Student: The target is [ribosomal protein bS18]-alanine N-acetyltransferase from Calditrichota, and the site spans several strands and neighbouring loops.

Its sequence is: MSDRLTTRYMTVEDLDAVMEIERRVFIDPWSRKSYEFEIIENRYSLPLVLEYAGKIVGYAVVWQVYEEFHIASLAIAPEQQGRGWGKYLLETLLKLADNADYALLEVRPSNTRAIRMYEQFGFTRLGVRKRYYQNGEDALVMRKMLRKL

The starting nanobody is: QVQLVETGGGLVQPGGSLRLSCTASGFGFSRSYMNWVRQAPGKGLEWLSGINDNGSNTSYADSVKGRFTISRDNAKNTLYLQMNSLQPDDTAVYFCARSHFFLEDLDDLGDVYWGQGTQVTVSS

Here is the predicted structure of the unmutated complex.
């Protein structure tokens, strides 16, 4: 039981652990207030944590609005990377997409590992959002169709 | 179920102003990039302006920069185009378009939702 990966909704009490990971993983981390907004205020938000052995090892924020399941943030603690847990978390998130037509995300073009993982999950490249990130890097927009016709 | 309805077009004299509106329903407007595109008589589509999901980032074609202003009101699911200093060459059907990014090159329109358009005529 204690060595099982589990997911659950994020709470404000999780934010010390979440912010510790956030600052290590992202060049332009979200603020604590941004995560508080996702937990408390944003009706479209599904903020989740990934736990292993009672510790938070990753997290995600998803927005579900009409047709779109937007993966807004996804992170695994650096010391836990390379264990397939990013893939586990992504798979778990996609199972939550009940009425969405597609999943969408932004990723740095330089993040080739994440892009490869997303492609393995059936995401394809749609285009570029210019100067999306604070360092001036464009965002690659990727999409996975969720509804079979 | 997806609807984009443009309004505010009409006849205006050279040098005049118009404000176009585009009311959206049936999709996640507050999460979408929105664009204004026009088609003059006998010509192809011309991208004019785009705005990101929260309005913090906008882009303009050189032909309208300084004269046109894009904005949005996510509480009302409405996109706007303020057009000033209108000239006869601005005569066209104006469309709003929903996308995932700015449509500057108009090459890949597969995921774009379009309105029916509103006519703008600039004539003395």
């Amino acid at each position: 039981m204690s060595d099982r990966l589990t997911t659950r909704y994020m709470t404000v009490e999780d934010l010390d652990a979440v912010m510790e990971i956030e600052r290590r993983v992202f060049i332009d981390p979200w603020s604590r207030k941004s995560y508080e907004f996702e937990i408390i205020e944003n009706r479209y938000s599904l903020p989740l944590v990934l736990e292993y052995a009672g510790k938070i090892v990753g997290y995600a924020v998803v927005w579900q609005v009409y047709e779109e399941f937007h993966i807004a943030s996804l992170a695994i603690a650096p010391e836990q990377q390379g264990r397939g847990w990013g893939k586990y978390l992504l798979e778990t998130l996609l199972k939550l997409a009940d009425n969405a037509d597609y999943a969408l995300l932004e990723v740095r073009p330089s993040n080739t590992r994440a892009i490869r993982m997303y492609e393995q999950f059936g995401f394809t490249r749609l285009g570029v959002r210019k100067r999306y990130y604070q360092n001036g890097e464009d965002a690659l927009v990727m999409r996975k169709m969720l509804r079979k016709l | 179920q997806v609807q984009l309805v443009e309004t505010g077009g009409g006849l205006v004299q050279p040098g005049g102003s118009l404000r176009l509106s585009c009311t959206a329903s049936g999709f996640g407007f507050s999460r979408s990039y929105m664009n204004w595109v026009r088609q003059a008589p006998g010509k192809g589509l011309e991208w004019l302006s785009g705005i990101n999901d929260n309005g913090s980032n906008t882009s303009y074609a050189d032909s309208v920069k300084g004269r046109f202003t894009i904005s949005r009101d996510n509480a009302k699911n409405t996109l706007y185009l303020q057009m000033n200093s209108l000239q006869p060459d601005d005569t066209a059907v104006y469309f709003c378009a929903r996308s995932h990014f700015f449509l500057e090159d108009l090459d890949d329109l597969g995921d774009v939702y379009w309105g029916q358009g509103t006519q703008v005529t600039v004539s003395s």

What does the site offer?

Tutor: Nonpolar side chains such as Trp63, Val65 and Leu126 lie alongside charged ones such as Glu67, Arg129 and Lys130. Numbering is sequential along each chain. Every structure and outcome here is computed, and none is measured.

Student: The first variant changes the binder's CDR1: glycine 28 to glutamate and tyrosine 33 to aspartate. Gly28 grazes target Val65, Tyr66 and Glu67, while Tyr33 rests against target Arg129. What happens?

Tutor: It ranks worse, with no reliable pose, so the start remains the incumbent, our best design so far. Either swap could be responsible.

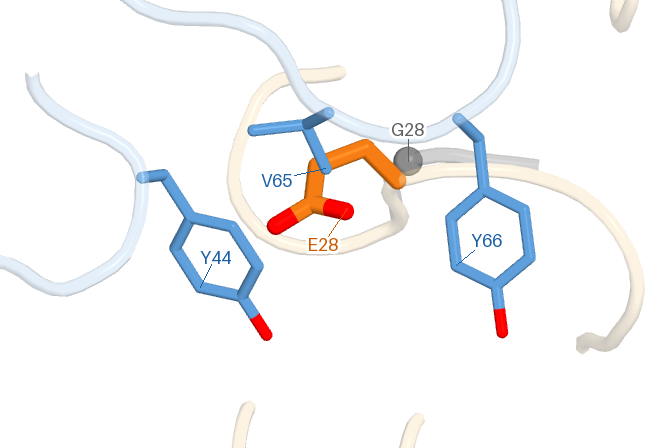
Glycine 28 to glutamate, overlaid on the incumbent's pose near target Val65 and Tyr66, with old side chain gray, new orange and target blue. Each close-up shows one of several predicted models, with close polar atoms joined by dashes; the description keeps to bonds found in a majority of the models.

Student: What about tyrosine 33 to aspartate with histidine 100 to phenylalanine? In CDR3, His100 contacts target Tyr102, Leu104 and Leu126, and its backbone hydrogen-bonds to Arg129.

Tutor: Computed binding goes down. The placement is uncertain, and the two effects cannot be separated.

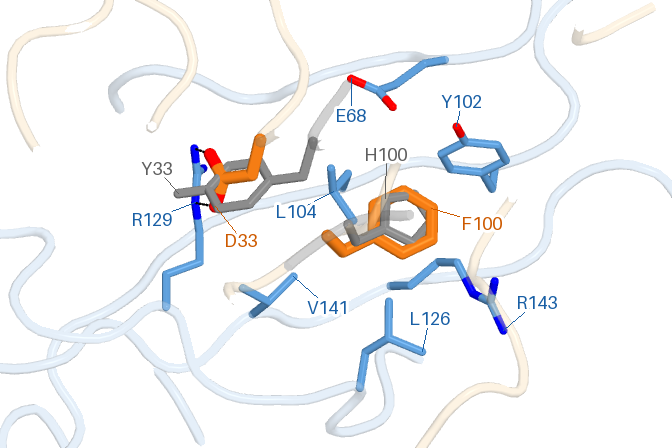
Histidine 100 to phenylalanine and tyrosine 33 to aspartate, near target Tyr102 and Arg129.

Student: And glycine 26 to valine with glycine 28 to lysine? Both CDR1 glycines brush target Tyr66 and Glu67.

Tutor: That ranks lower and has no dependable pose. The loop may need glycine's flexibility.

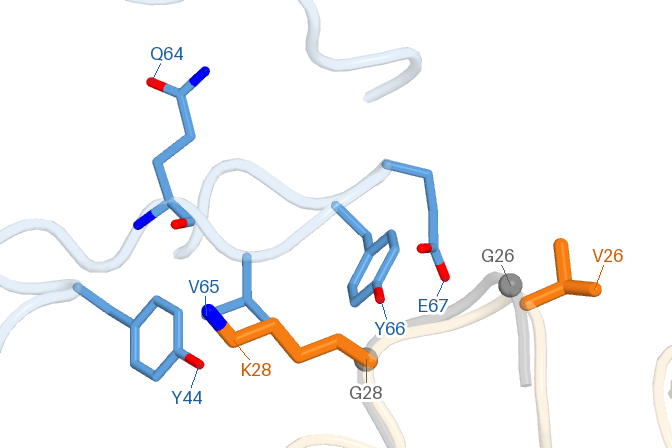
Glycine 26 to valine and glycine 28 to lysine, overlaid near target Tyr66 and Glu67.

Student: Next come arginine 31 to leucine in CDR1 and phenylalanine 101 to leucine in CDR3. Arg31 lies against target Trp63 and Val65, and Phe101 along Leu126 through Arg129.

Tutor: The variant is predicted to bind more weakly. No trustworthy contacts emerge to explain why.

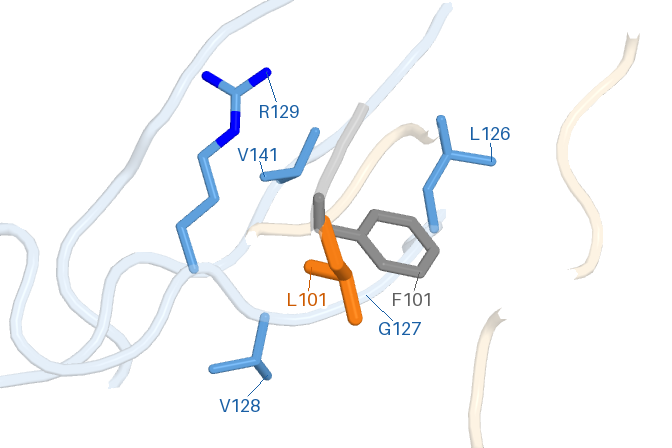
Phenylalanine 101 to leucine, overlaid near target Leu126 through Arg129.

Student: CDR3's Glu104 forms a salt bridge with target Lys130. How does glutamate 104 to aspartate fare?

Tutor: It ranks worse. The pose is unresolved, but since the charge is unchanged, shorter reach is a plausible cause.

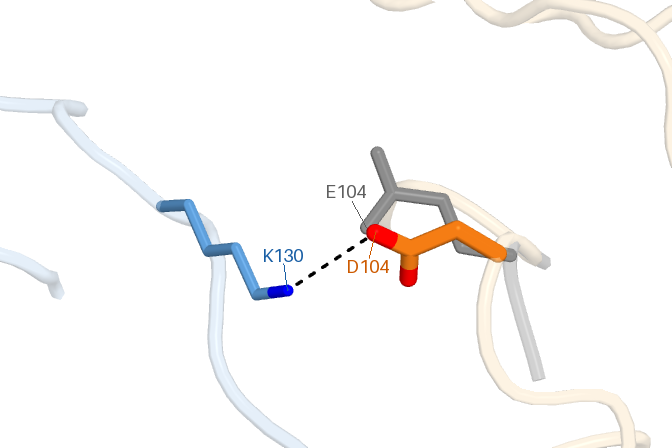
Glutamate 104 to aspartate, beside target Lys130.

Student: What about histidine 100 to methionine, against target Tyr102, Leu104 and Leu126?

Tutor: Computed binding drops, and the placement is unclear. A flexible chain may fit this patch less well than a flat ring.

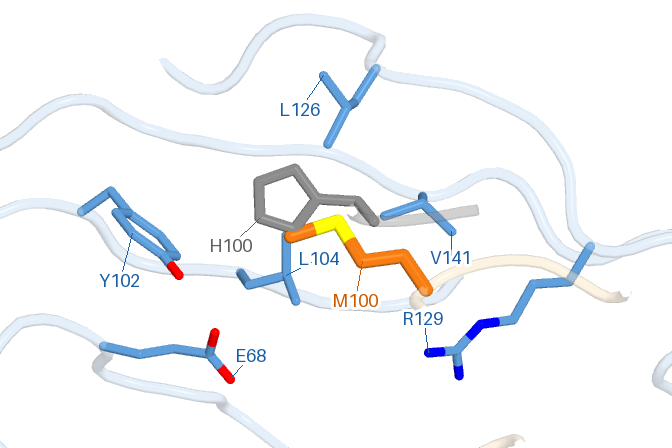
Histidine 100 to methionine, near target Tyr102, Leu104 and Leu126.

Student: And glycine 26 to alanine, at the edge of target Tyr66 and Glu67?

Tutor: This ranks lower, without a settled pose. Perhaps even a methyl group disturbs the loop's shape.

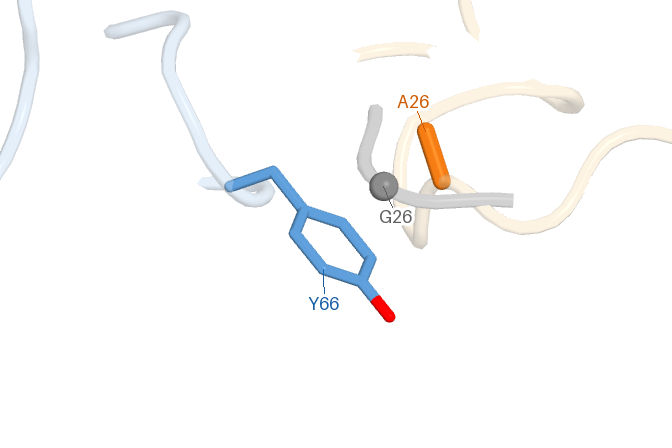
Glycine 26 to alanine, overlaid near target Tyr66.

Student: What does arginine 31 to phenylalanine do, over target Trp63 and Val65?

Tutor: It ranks better and becomes the incumbent. Phe31 keeps both contacts and adds target Tyr44. A ring probably suits this largely aromatic patch better than a charged group does.

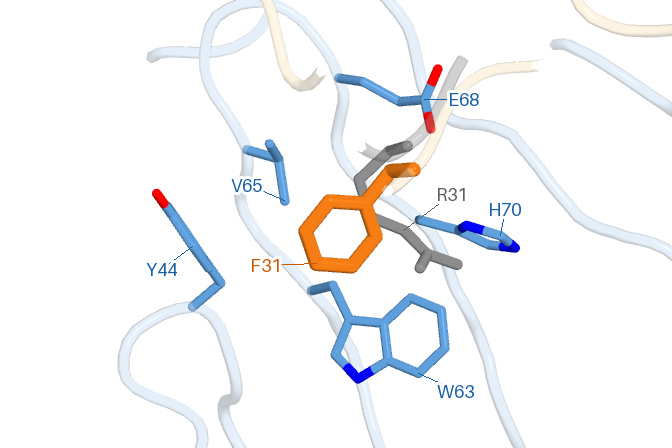
Arginine 31 to phenylalanine, near target Tyr44, Trp63 and Val65.

Student: With Phe31 kept, CDR1 gets phenylalanine 27 to tyrosine and tyrosine 33 to tryptophan. Phe27 skims target Tyr66 and Glu67, and Tyr33 still meets target Arg129.

Tutor: The pair is predicted to bind more weakly and cannot be placed reliably. Added bulk at either position might be the cause.

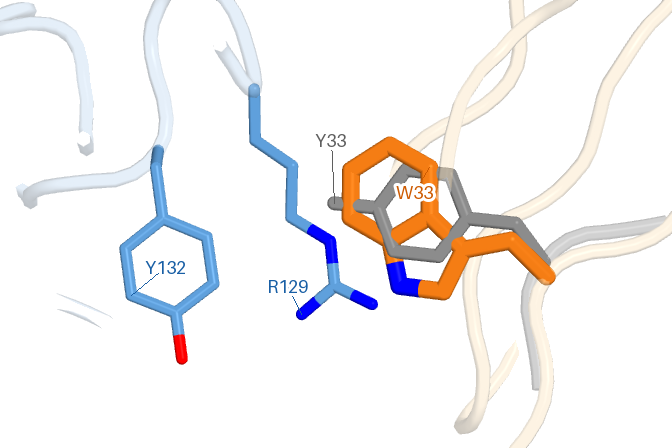
Tyrosine 33 to tryptophan, near target Arg129 and Tyr132.

Student: Then arginine 98 to methionine with histidine 100 to aspartate? CDR3's Arg98 forms a salt bridge with target Glu67 and hydrogen-bonds to Tyr102, which binder His100 also touches.

Tutor: It ranks far worse, with no credible pose. Removing a positive charge and adding a negative one near the target's glutamates is probably costly.

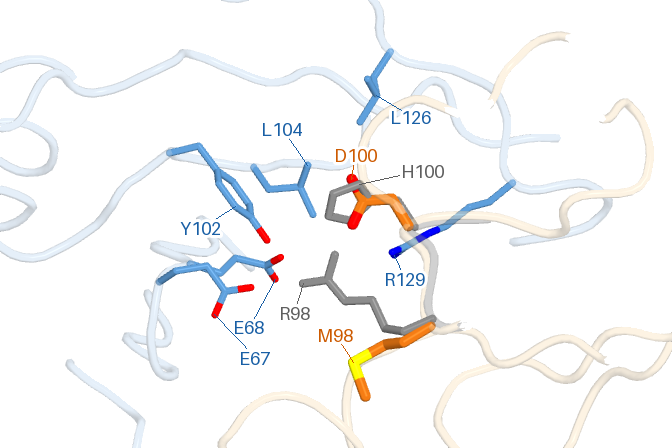
Arginine 98 to methionine and histidine 100 to aspartate, overlaid near target Glu67, Glu68 and Tyr102.

Student: How about phenylalanine 31 to leucine, on the target's aromatic patch, with tyrosine 33 to arginine, against its Arg129?

Tutor: Computed binding falls sharply. The geometry is uncertain, though lost ring packing and repulsion between arginines could both contribute.

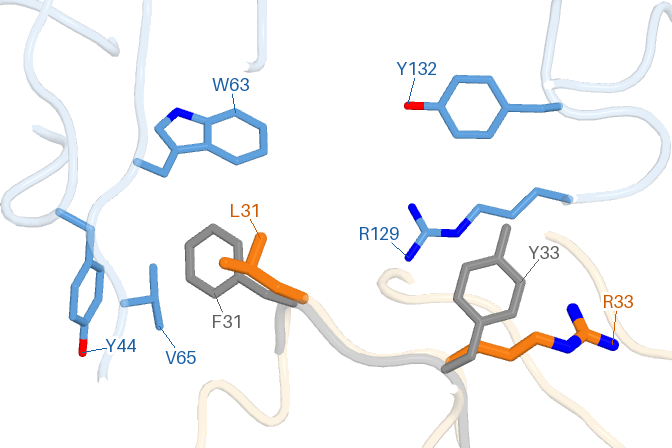
Phenylalanine 31 to leucine and tyrosine 33 to arginine, overlaid near target Trp63 and Arg129.

Student: In CDR3, take phenylalanine 101 to methionine and phenylalanine 102 to serine. Phe101 now touches target Leu126 and Gly127, while Phe102 has no consistent partner.

Tutor: This ranks far higher, and both swaps carry forward. Met101 keeps those contacts. Ser102 makes a backbone-to-backbone hydrogen bond with target Val128, and both touches Lys130 and hydrogen-bonds to its backbone. Binder Glu104 shifts its salt bridge from target Lys130 to Arg131. The loop seems to settle along the strand's edge, though this pair alone cannot assign credit.

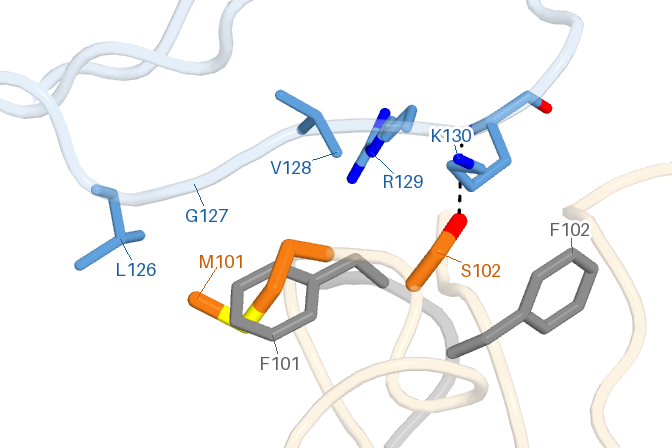
Phenylalanine 101 to methionine and phenylalanine 102 to serine, along target Leu126 through Lys130.

Student: What of asparagine 57 to aspartate with arginine 98 to asparagine? CDR2's Asn57 hydrogen-bonds to the backbone of target Lys130 and Arg131. Arg98 now engages target Glu68 as well as Glu67 and Tyr102.

Tutor: That is predicted to bind far more weakly, with no clear pose. Aspartate lacks asparagine's side-chain hydrogen-bond donor, and asparagine cannot form salt bridges, so either loss may matter.

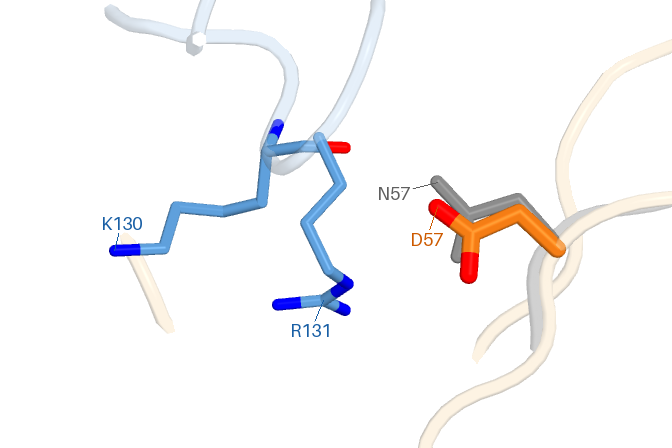
Asparagine 57 to aspartate, overlaid near target Lys130 and Arg131.

Student: And histidine 100 to phenylalanine with methionine 101 to valine? His100 touches target Tyr102 and Leu126 and hydrogen-bonds to Tyr102 and Arg129. Met101 sits on target Leu126 and Gly127.

Tutor: Computed binding goes up, making this the incumbent. Phe100 gives up the hydrogen bond to target Tyr102, keeps the other contacts and adds Leu104. Val101 adds target Val128 and Val141. Fuller nonpolar packing is the likely reason. In hindsight, Asp33 may be what hurts the earlier Phe100 variant, although the surrounding binder differs too.

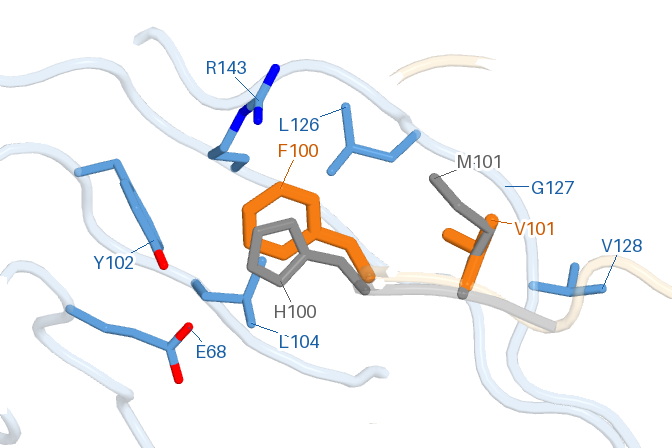
Histidine 100 to phenylalanine and methionine 101 to valine, near target Tyr102, Leu104 and Val128.

Student: Next is glycine 28 to isoleucine with arginine 98 to tyrosine. Gly28 lightly touches target Val65 and Tyr66, and Arg98 holds both target glutamates and Tyr102.

Tutor: It ranks far lower. Ile28 lies against target Val65, Tyr66 and Glu67, and Phe100 gains target Arg143, but Tyr98 finds no stable partner. Phe31 loses target Tyr44, and Asn57 its bond to target Lys130. The extra packing apparently cannot offset these losses and the missing salt bridges.

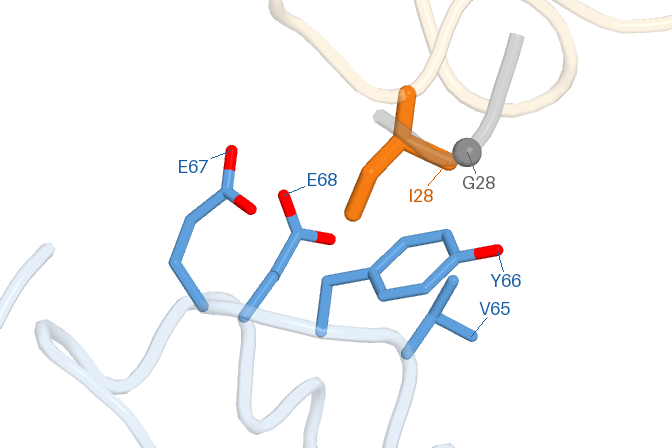
Glycine 28 to isoleucine, near target Val65 through Glu68.

Student: What about tyrosine 33 to aspartate with serine 99 to tryptophan? Tyr33 leans on target Arg129, which CDR3's Ser99 only just reaches.

Tutor: Computed binding goes down steeply. Without a dependable pose, contacts cannot explain it.

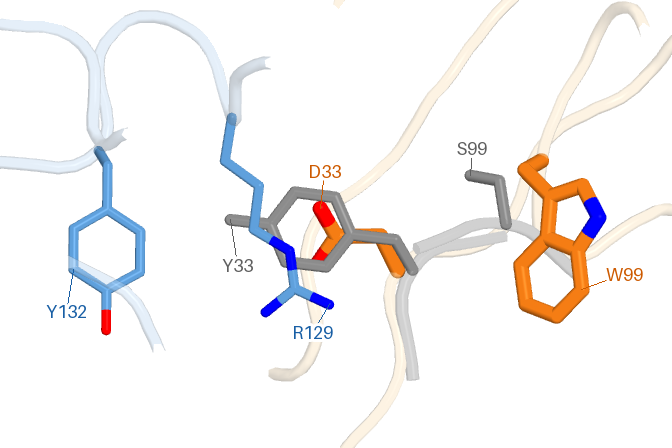
Serine 99 to tryptophan and tyrosine 33 to aspartate, overlaid near target Arg129 and Tyr132.

Student: And serine 102 to phenylalanine alone? Ser102 hydrogen-bonds to target Val128 and Lys130.

Tutor: The reversal ranks far worse. Phe102 makes no lasting contact. Binder Arg98, Val101 and Glu104 lose target Glu68, Leu126 and Lys130 respectively, although binder Asp105 gains packing against Lys130. This isolates serine's contribution: its small polar side chain probably lets the backbones meet, which positions the rest of the loop.

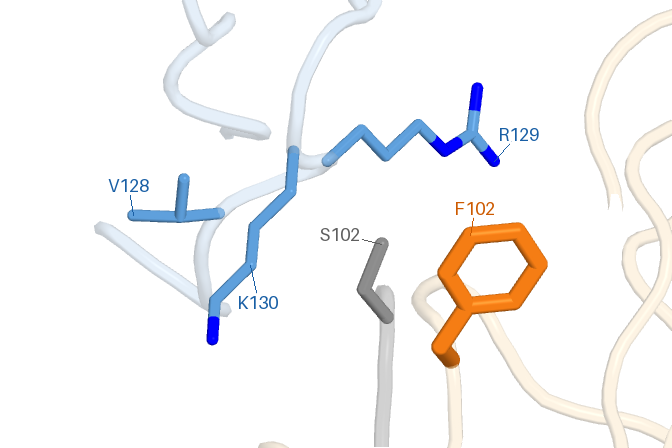
Serine 102 to phenylalanine, near target Val128 through Lys130.

Student: What about phenylalanine 100 to glutamate with aspartate 111 to tryptophan? Phe100 covers target Tyr102, Leu104 and Leu126, and CDR3's Asp111 forms a salt bridge with target Arg143.

Tutor: It is predicted to bind much more weakly, and its placement is doubtful. A charge on a nonpolar patch and a lost ion pair are both plausible causes.

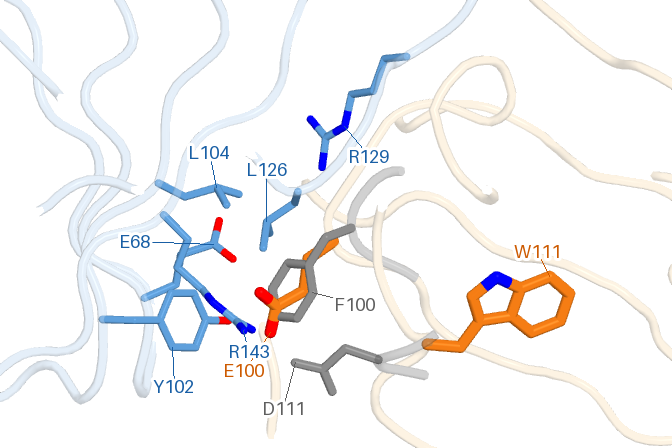
Phenylalanine 100 to glutamate and aspartate 111 to tryptophan, overlaid near target Leu104, Leu126 and Arg143.

Student: Which design is best overall?

Tutor: The one carrying Phe31, Phe100, Val101 and Ser102. It ranks far better than the start, and its interface is predicted with confidence.

Its sequence is: QVQLVETGGGLVQPGGSLRLSCTASGFGFSFSYMNWVRQAPGKGLEWLSGINDNGSNTSYADSVKGRFTISRDNAKNTLYLQMNSLQPDDTAVYFCARSFVSLEDLDDLGDVYWGQGTQVTVSS

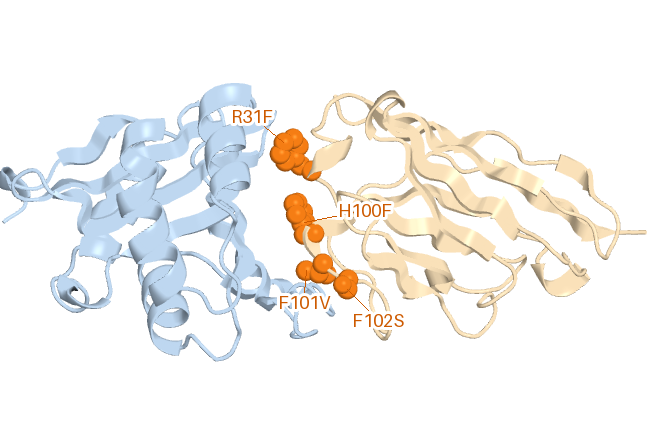
The final complex, with target pale blue, binder pale orange and changed side chains as orange spheres.

Student: So what does this target want from a binder?

Tutor: The predictions favor an aromatic ring at binder position 31, against target Tyr44, Trp63 and Val65, and a small polar residue at 102, along the target backbone at Val128 and Lys130. Single swaps support both. They also favor, as a pair, a nonpolar ring at 100 and a compact hydrophobe at 101 around target Leu126.

Charge pairing surrounds this core: binder Arg98 with target Glu67 and Glu68, and binder Glu104, Asp105 and Asp111 with target Arg131, Lys130 and Arg143 respectively. Every variant replacing binder Tyr33, Asn57, Arg98 or Asp111 ranks lower, though always with another swap present. The predictions also argue against enlarging the binder's glycines at 26 and 28, shortening Glu104, giving up the ring at 100, or putting a bulky ring at 102.